The binder covers a largely helical surface of an RNA polymerase sigma-70 region 4 domain-containing protein from Paenibacillus, where arginines and lysines lie among nonpolar side chains and short loops. All structures and binding effects described here are computed, and however plausible, none has been measured.

Target: MTDRILSEAIKTLRPSERKVLYLKFMQDQTDKEIAESLGSTRQAATKLRKKVLLKLKSHLEKLKCTP

Starting antibody Fv: VH: QVQLVQSGAEVKKPGSSVKVSCKASGGSISNYAIGWVRQAPGQGLEWVGSVIPVLGAANYARKFQGRVTITADKSSNIAYMELTSLRFEDTAVYYCARGGREYDDDDYFNSLDAMDVWGQGTTVTVSS VL: QSALTQPPSASGSPGQSVTISCTGTYNELPFPFFVSWYQQHAGKVPKLMIFEDSKRPSGVPDRFSGSKSGNTASLTVSGLQAEDEADYYCSSEGLKYTTVVFGGGTKLTVL

Backbone model:
């Protein structure tokens, strides 16, 4: 897998999704702390984090399917 | 179409306090970020702080920590900025503005930036 | 000093294009950050022109475009018109500190 493929997947992320990805994996914040940064609820932050991870996984799986 | 209408101009002495109001019409502000931005004569825009009324969360620029309080009254649809220990350099036009927002299903996520609705501004003059 | 640096002035003739830069002092603009741009005519309130680096709100002409590469964002105004003469400010939201910073502003003159 190349950095180009991850970079392209990141470009598809909405602002909140980019924030969640950064705050979780670069800053090691909890979902509660992420929610505070997003001006939202903890439940919304948790749901968004899981959606972002699934979206990124889906992009990587598409790569495996291309010649 | 949300409109923000601010309280009138204020002339204050050094060391006193000012409280500027920002009333919304045409929509609720309770779950949006409401920011306060000031502009001294001939100067650029400067963020003072923001509040999200439904969350009660307020954030302040470091420069104003300890002198500013930003609040909101959800029932009246009014946000407030109070600045204390006024100095001559606090002379400025103070704007309120509504921050950006995005939705994901029934969830929403606020931004303190991307301010798309602005009040008309309130001139605060600090003079002895 | 502002954490976002803009040239103090820019100019162009009617029909030309002008690009205004906005550079972070402390790497404030690369992923995951987003830049907004505001237009302010003399004596008027600011107006949001660009958000999320390159998106235009409804009612903003497509001759206003935004881009970002690394730690520098750009606002390009093409097909310059007299009414584009105004001050332009970039801004960014800090993720960890939940704060907003503005650039120092650029006065655009239409010659």
């Amino acid at each position: 897998m190349t950095d180009r493929i991850l970079s392209e997947a990141i470009k598809t992320l909405r602002p909140s999704e980019r924030k969640v990805l950064y705050l979780k994996f670069m800053q090691d914040q909890t979902d509660k702390e992420i929610a505070e940064s997003l001006g939202s609820t903890r439940q919304a932050a948790t749901k968004l984090r899981k959606k972002v991870l699934l979206k990124l996984k889906s992009h990587l799986e598409k790569l495996k399917c291309t010649p | 179409q949300v409109q923000l209408v601010q309280s009138g101009a204020e002339v204050k002495k050094p060391g006193s306090s000012v409280k500027v109001s920002c009333k919304a019409s045409g929509g609720s502000i309770s779950n949006y970020a409401i920011g306060w931005v000031r502009q001294a004569p001939g100067q650029g825009l400067e963020w003072v702080g923001s509040v999200i009324p439904v969350l009660g969360a307020a954030n302040y620029a470091r420069k104003f920590q300890g002198r500013v309080t930003i609040t909101a009254d959800k029932s009246s649809n009014i946000a407030y900025m109070e600045l204390t220990s006024l100095r001559f350099e606090d002379t400025a036009v103070y704007y309120c503005a509504r921050g950006g927002r995005e939705y994901d299903d029934d969830d929403y996520f606020n931004s303190l930036d991307a301010m798309d609705v602005w009040g008309q501004g309130t001139t605060v003059t600090v003079s002895s | 000093q502002s954490a976002l640096t803009q040239p103090p002035s820019a100019s162009g003739s009617p029909g030309q294009s002008v690009t205004i830069s906005c550079t972070g002092t402390y790497n404030e603009l690369p992923f995951p950050f987003f830049v907004s741009w505001y237009q302010q005519h003399a004596g008027k309130v600011p107006k949001l022109m660009i958000f999320e680096d390159s998106k235009r709100p409804s009612g903003v002409p497509d001759r206003f475009s935004g881009s970002k590469s690394g730690n520098t964002a750009s606002l390009t105004v093409s097909g310059l018109q007299a009414e584009d003469e105004a001050d332009y400010y970039c801004s960014s939201e800090g993720l960890k500190y939940t704060t907003v910073v503005f650039g120092g502003g650029t006065k655009l003159t239409v010659l």

The prefixes H: and L: mark the antibody's heavy and light chains, each numbered sequentially. Unprefixed residues belong to the target.

The first mutant changes H:aspartate 105 to lysine, H:aspartate 107 to glutamate and L:leucine 95 to aspartate. The aspartates form salt bridges with Lys51 and Lys47, respectively, and the leucine rests on Tyr22. The mutant is predicted to underperform the parent sequence. No reliable pose emerges; charge repulsion near Lys51 is one possible cause.

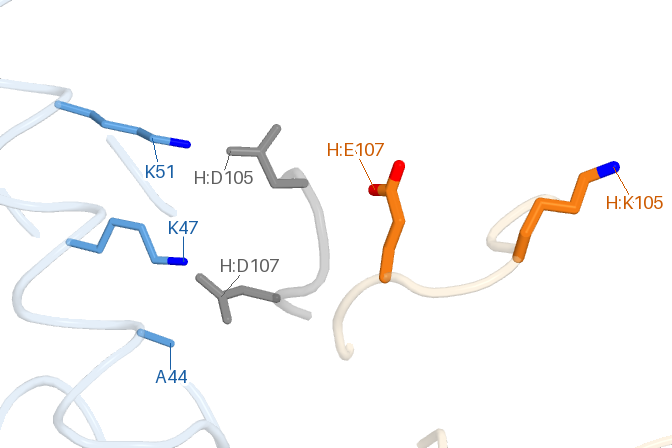
H:Asp105 to lysine and H:Asp107 to glutamate, overlaid on the parent pose near Ala44, Lys47 and Lys51, with old side chains gray, new ones orange and target residues blue. The close-ups each come from a single predicted structure, whose polar contacts are dashed; some don't hold up in repeat predictions, and the text doesn't count them.

Changing H:aspartate 105 to tyrosine alone tests the partner of Lys51. The replacement greatly reduces predicted affinity. The pose is again uncertain. Both replacements here remove an acid facing a basic surface, though that does not explain why tyrosine fares so poorly.

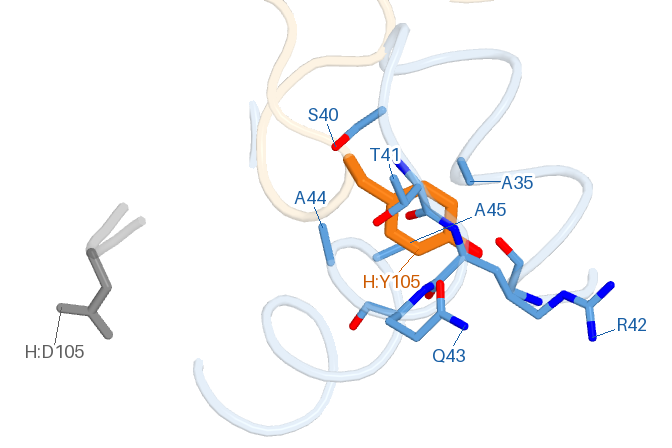
H:Asp105 to tyrosine, overlaid on the parent pose near Thr41, Arg42, Gln43 and Ala44.

Another mutant takes H:glutamate 102 to phenylalanine, H:tyrosine 103 to methionine and H:phenylalanine 109 to isoleucine. The glutamate pairs with Arg14 and hydrogen-bonds to Ser16, the tyrosine backbone bonds to Arg14, and the phenylalanine lies against Ser16, Leu38, Ser40, Ala44 and Leu48. Computed binding falls sharply. With no dependable structure, lost polar and nonpolar contacts are both suspects.

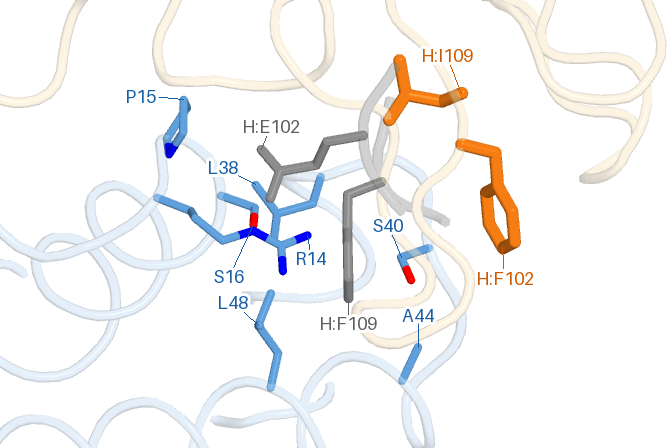
H:Phe109 to isoleucine and H:Glu102 to phenylalanine, with Arg14, Ser16, Leu38 and Leu48.

H:tyrosine 108 to aspartate comes with L:phenylalanine 34 to tryptophan. The tyrosine backbone bonds to Ser40, while the phenylalanine touches Pro15 and Arg18. This binder is expected to fall far short of the parent sequence. Its placement is unresolved, so the contacts offer no explanation.

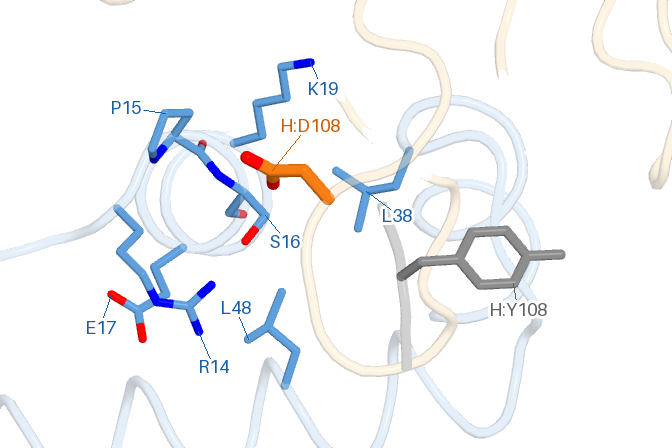
H:Tyr108 to aspartate, overlaid on the parent pose near Arg14, Ser16 and Lys19.

H:aspartate 104 to glutamate accompanies H:serine 111 to glutamate. The aspartate bridges Arg14 and Lys51, and the serine grazes Lys19. Together the replacements lower modelled affinity. No trustworthy pose results, but added negative charge is evidently not sufficient, perhaps because reach and fit also matter.

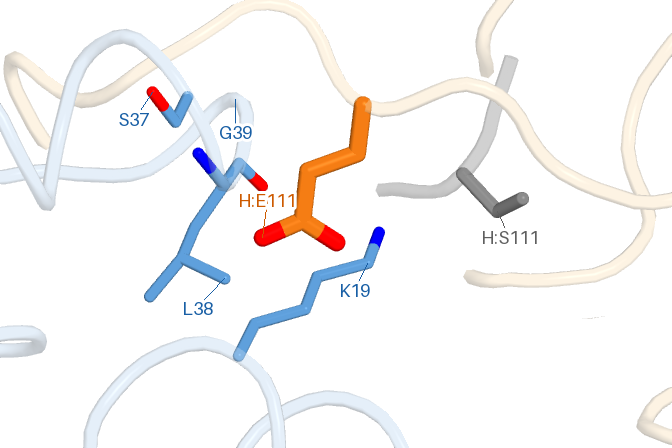
H:Ser111 to glutamate, overlaid on the parent pose near Lys19, Ser37 and Leu38.

H:phenylalanine 109 to tyrosine is paired with L:tyrosine 97 to arginine. The former sits between Leu38, Ala44 and Leu48; the latter has no persistent target contact. Predicted binding increases, and this mutant becomes the parent sequence. H:Tyr109 keeps the ring's packing and adds a hydrogen bond to the Ala44 backbone, while L:Arg97 only brushes Glu36. H:Leu55 gains contact with Ser40 as H:Tyr108 loses its bond there. The new hydroxyl is a plausible contributor, although neither replacement is tested alone.

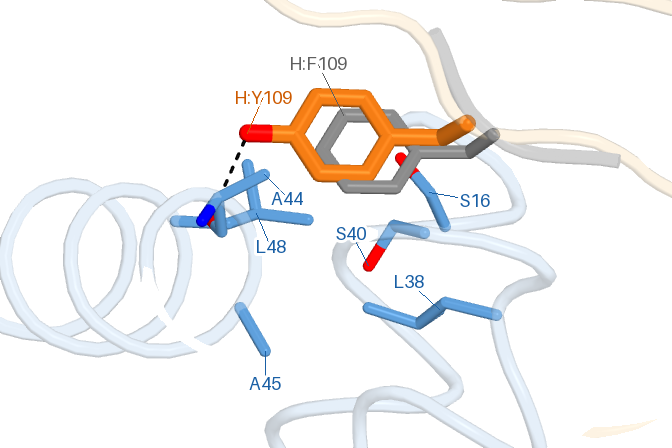
H:Phe109 to tyrosine, with Ser16, Leu38, Ser40, Ala44 and Leu48.

Changing L:glutamate 52 to glycine removes a side chain that lies on Pro15. The mutant is predicted to bind less well than its parent. Glycine makes no lasting contact, and the H:Asp105–Lys51 bridge and L:Phe31–Leu21 packing also disappear. The glutamate may help seat the wider interface.

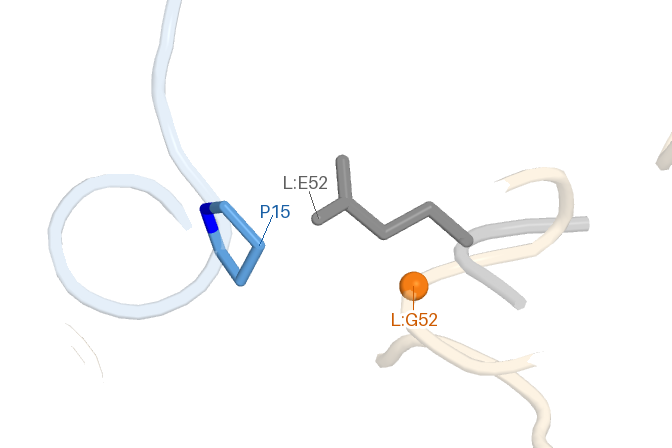
L:Glu52 to glycine, beside Pro15.

L:threonine 98 to isoleucine alters a residue touching Ser37. The replacement enhances computed affinity and is carried forward. Isoleucine packs against Leu38 and Gly39, while H:Asp104 settles against Arg14 and L:Glu93 against Lys19. A larger, wholly nonpolar side chain probably covers this helix end better.

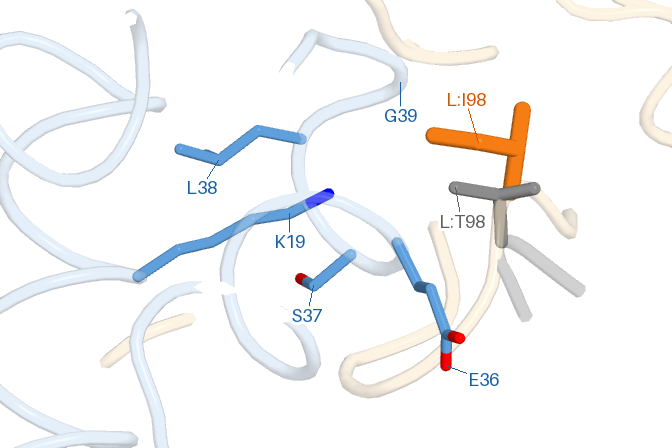
L:Thr98 to isoleucine, with Ser37, Leu38 and Gly39.

A further mutant combines H:isoleucine 52 to valine, L:phenylalanine 34 to leucine and L:glutamate 93 to aspartate. The old residues meet Gly39, Pro15 with Arg18, and Lys19, respectively. Modelled binding rises, and all three enter the parent sequence. Valine scarcely reaches Gly39, leucine keeps Pro15, and aspartate retains the salt bridge to Lys19, which gains a hydrogen bond from the L:Gly94 backbone. Smaller side chains may let that backbone approach, but their individual effects are unknown.

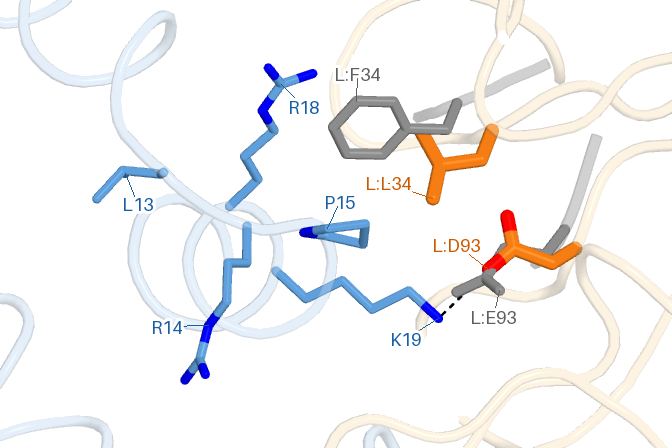
L:Phe34 to leucine and L:Glu93 to aspartate, with Pro15, Arg18 and Lys19.

H:leucine 55 to isoleucine is joined by H:tyrosine 109 to glycine. The leucine covers Gly39 and Ser40, and the tyrosine spans Leu38, Ala44 and Leu48. The binder is predicted to do much worse than its parent. Isoleucine preserves the leucine's contacts, but glycine merely skims Leu38, and neighbouring aspartates lose contacts with Arg14, Ala44 and Lys47. The space vacated by the ring is the likelier cause.

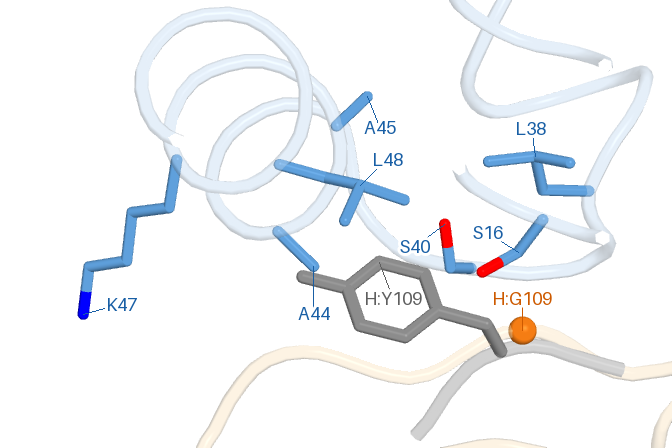
H:Tyr109 to glycine, with Ser16, Leu38, Ala44 and Leu48.

Another mutant changes L:leucine 95 to aspartate, L:arginine 97 to leucine and L:isoleucine 98 to asparagine. Leucine 95 touches Tyr22 and Leu23 and bonds through its backbone to Ser37; the arginine lightly meets Glu36 and Ser37; the isoleucine covers Leu38 and Gly39. Expected affinity is greatly reduced. L:Asp95 only grazes Gln27, L:Leu97 takes over Tyr22 and Leu23, L:Asn98 touches Ser37, and L:Phe31 leaves Ile10 and Arg18. Polar groups at formerly nonpolar contacts may force this rearrangement.

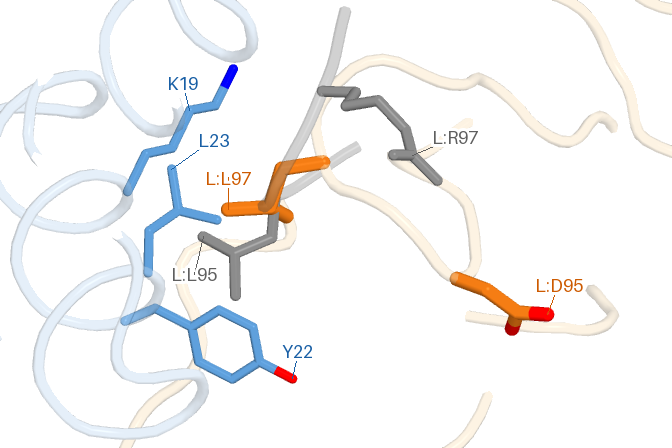
L:Leu95 to aspartate and L:Arg97 to leucine near Lys19, Tyr22 and Leu23, with the old binder overlaid on the new pose.

H:glutamate 102 to tyrosine and L:leucine 95 to histidine alter the partners of Arg14 and Ser16, and of Tyr22 and Leu23. Predicted binding drops steeply. No pose is credible. Like phenylalanine, tyrosine cannot supply the glutamate's salt bridge, but neither ring is tested in isolation.

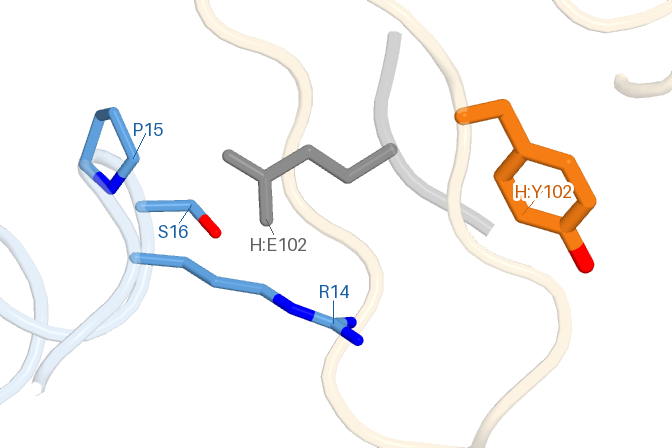
H:Glu102 to tyrosine, with Arg14, Pro15 and Ser16.

H:tyrosine 109 to isoleucine, made alone, replaces the ring that packs from Ser16 to Leu48 and bonds to Ala44. The mutant underperforms its parent in the prediction. Isoleucine retains Ser16 and Leu38 but loses Ser40, Ala44 and Leu48, and polar contacts shift nearby. Hydrophobicity without the ring's reach appears inadequate.

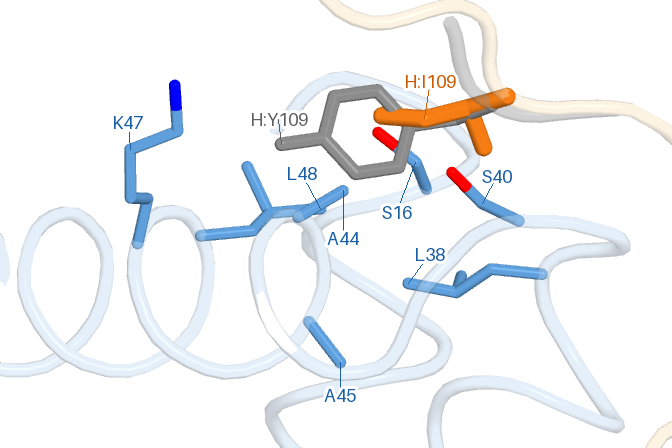
H:Tyr109 to isoleucine, with Ser16, Leu38, Ser40, Ala44 and Leu48.

H:tyrosine 109 to leucine exchanges the same ring, alongside L:lysine 96 to tyrosine, where the lysine's backbone bonds to that of Ser37. The pair strongly reduces computed affinity. Leucine likewise reaches only Ser16 and Leu38. L:Tyr96 gives up Ser37 for Leu23, Gln27 and Gln29, while L:Leu95 loses Leu23 and L:Ile98 loses Leu38. Incomplete filling and a displaced light-chain loop may both contribute.

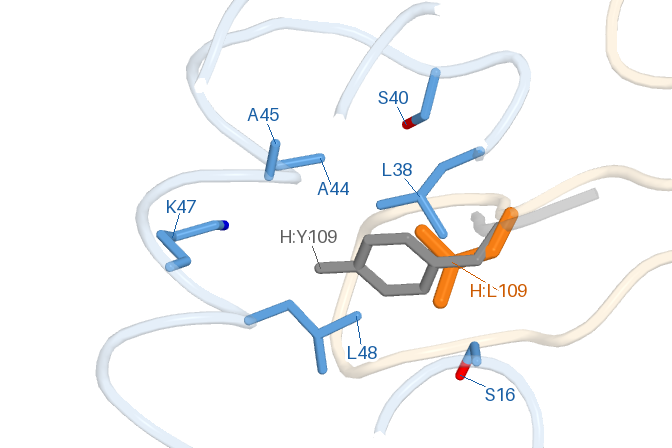
H:Tyr109 to leucine, with Ser16, Leu38, Ala44 and Leu48.

L:leucine 95 to valine shortens the side chain on Tyr22 and Leu23. Modelled binding is about unchanged, and the parent sequence is kept. Valine preserves both contacts and the backbone bond to Ser37, and the H:Asp105–Lys51 bridge returns. Nonpolar character seems to matter more here than exact length.

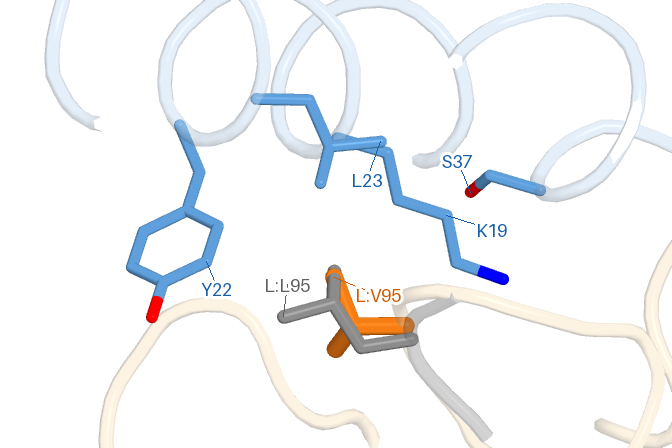
L:Leu95 to valine, with Lys19, Tyr22, Leu23 and Ser37.

The best design carries H:Val52, H:Tyr109, L:Leu34, L:Asp93, L:Arg97 and L:Ile98. It has a confidently modelled interface and is predicted to bind far better than the starting antibody.

Final sequence: VH: QVQLVQSGAEVKKPGSSVKVSCKASGGSISNYAIGWVRQAPGQGLEWVGSVVPVLGAANYARKFQGRVTITADKSSNIAYMELTSLRFEDTAVYYCARGGREYDDDDYYNSLDAMDVWGQGTTVTVSS VL: QSALTQPPSASGSPGQSVTISCTGTYNELPFPFLVSWYQQHAGKVPKLMIFEDSKRPSGVPDRFSGSKSGNTASLTVSGLQAEDEADYYCSSDGLKRITVVFGGGTKLTVL

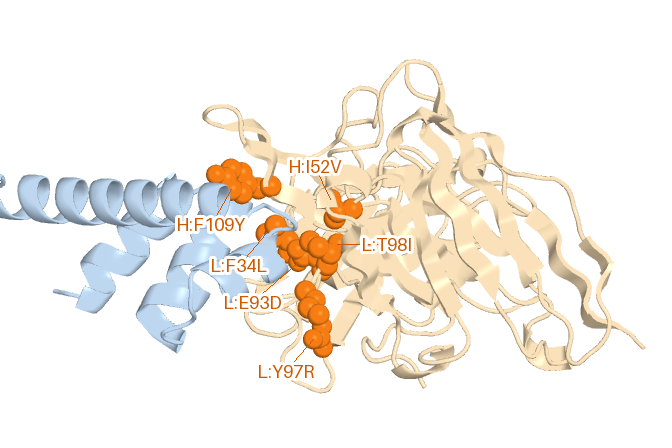
The whole final complex, with the target pale blue, the binder pale orange and side chains differing from the start shown as orange spheres.

The predictions favor an aromatic ring at H:109, with tyrosine spanning Leu38, Ala44 and Leu48 and bonding to the Ala44 backbone. Around it they favor acids: H:Glu102 at Arg14 and Ser16, H:Asp104 at Arg14 and Lys51, and H:Asp105 and H:Asp107 near Lys47. In the light chain they favor isoleucine at L:98 against Leu38 and Gly39, leucine or valine at L:95 against Tyr22 and Leu23, an acid at L:93 for Lys19, and the glutamate at L:52 on Pro15.

They disfavor aliphatic residues or glycine at H:109, tyrosine at H:105 and glycine at L:52. On weaker evidence from combined replacements, they also argue against aromatics at H:102, polar residues at L:95 and L:98, and disturbing the backbone hydrogen bonds to Ser37.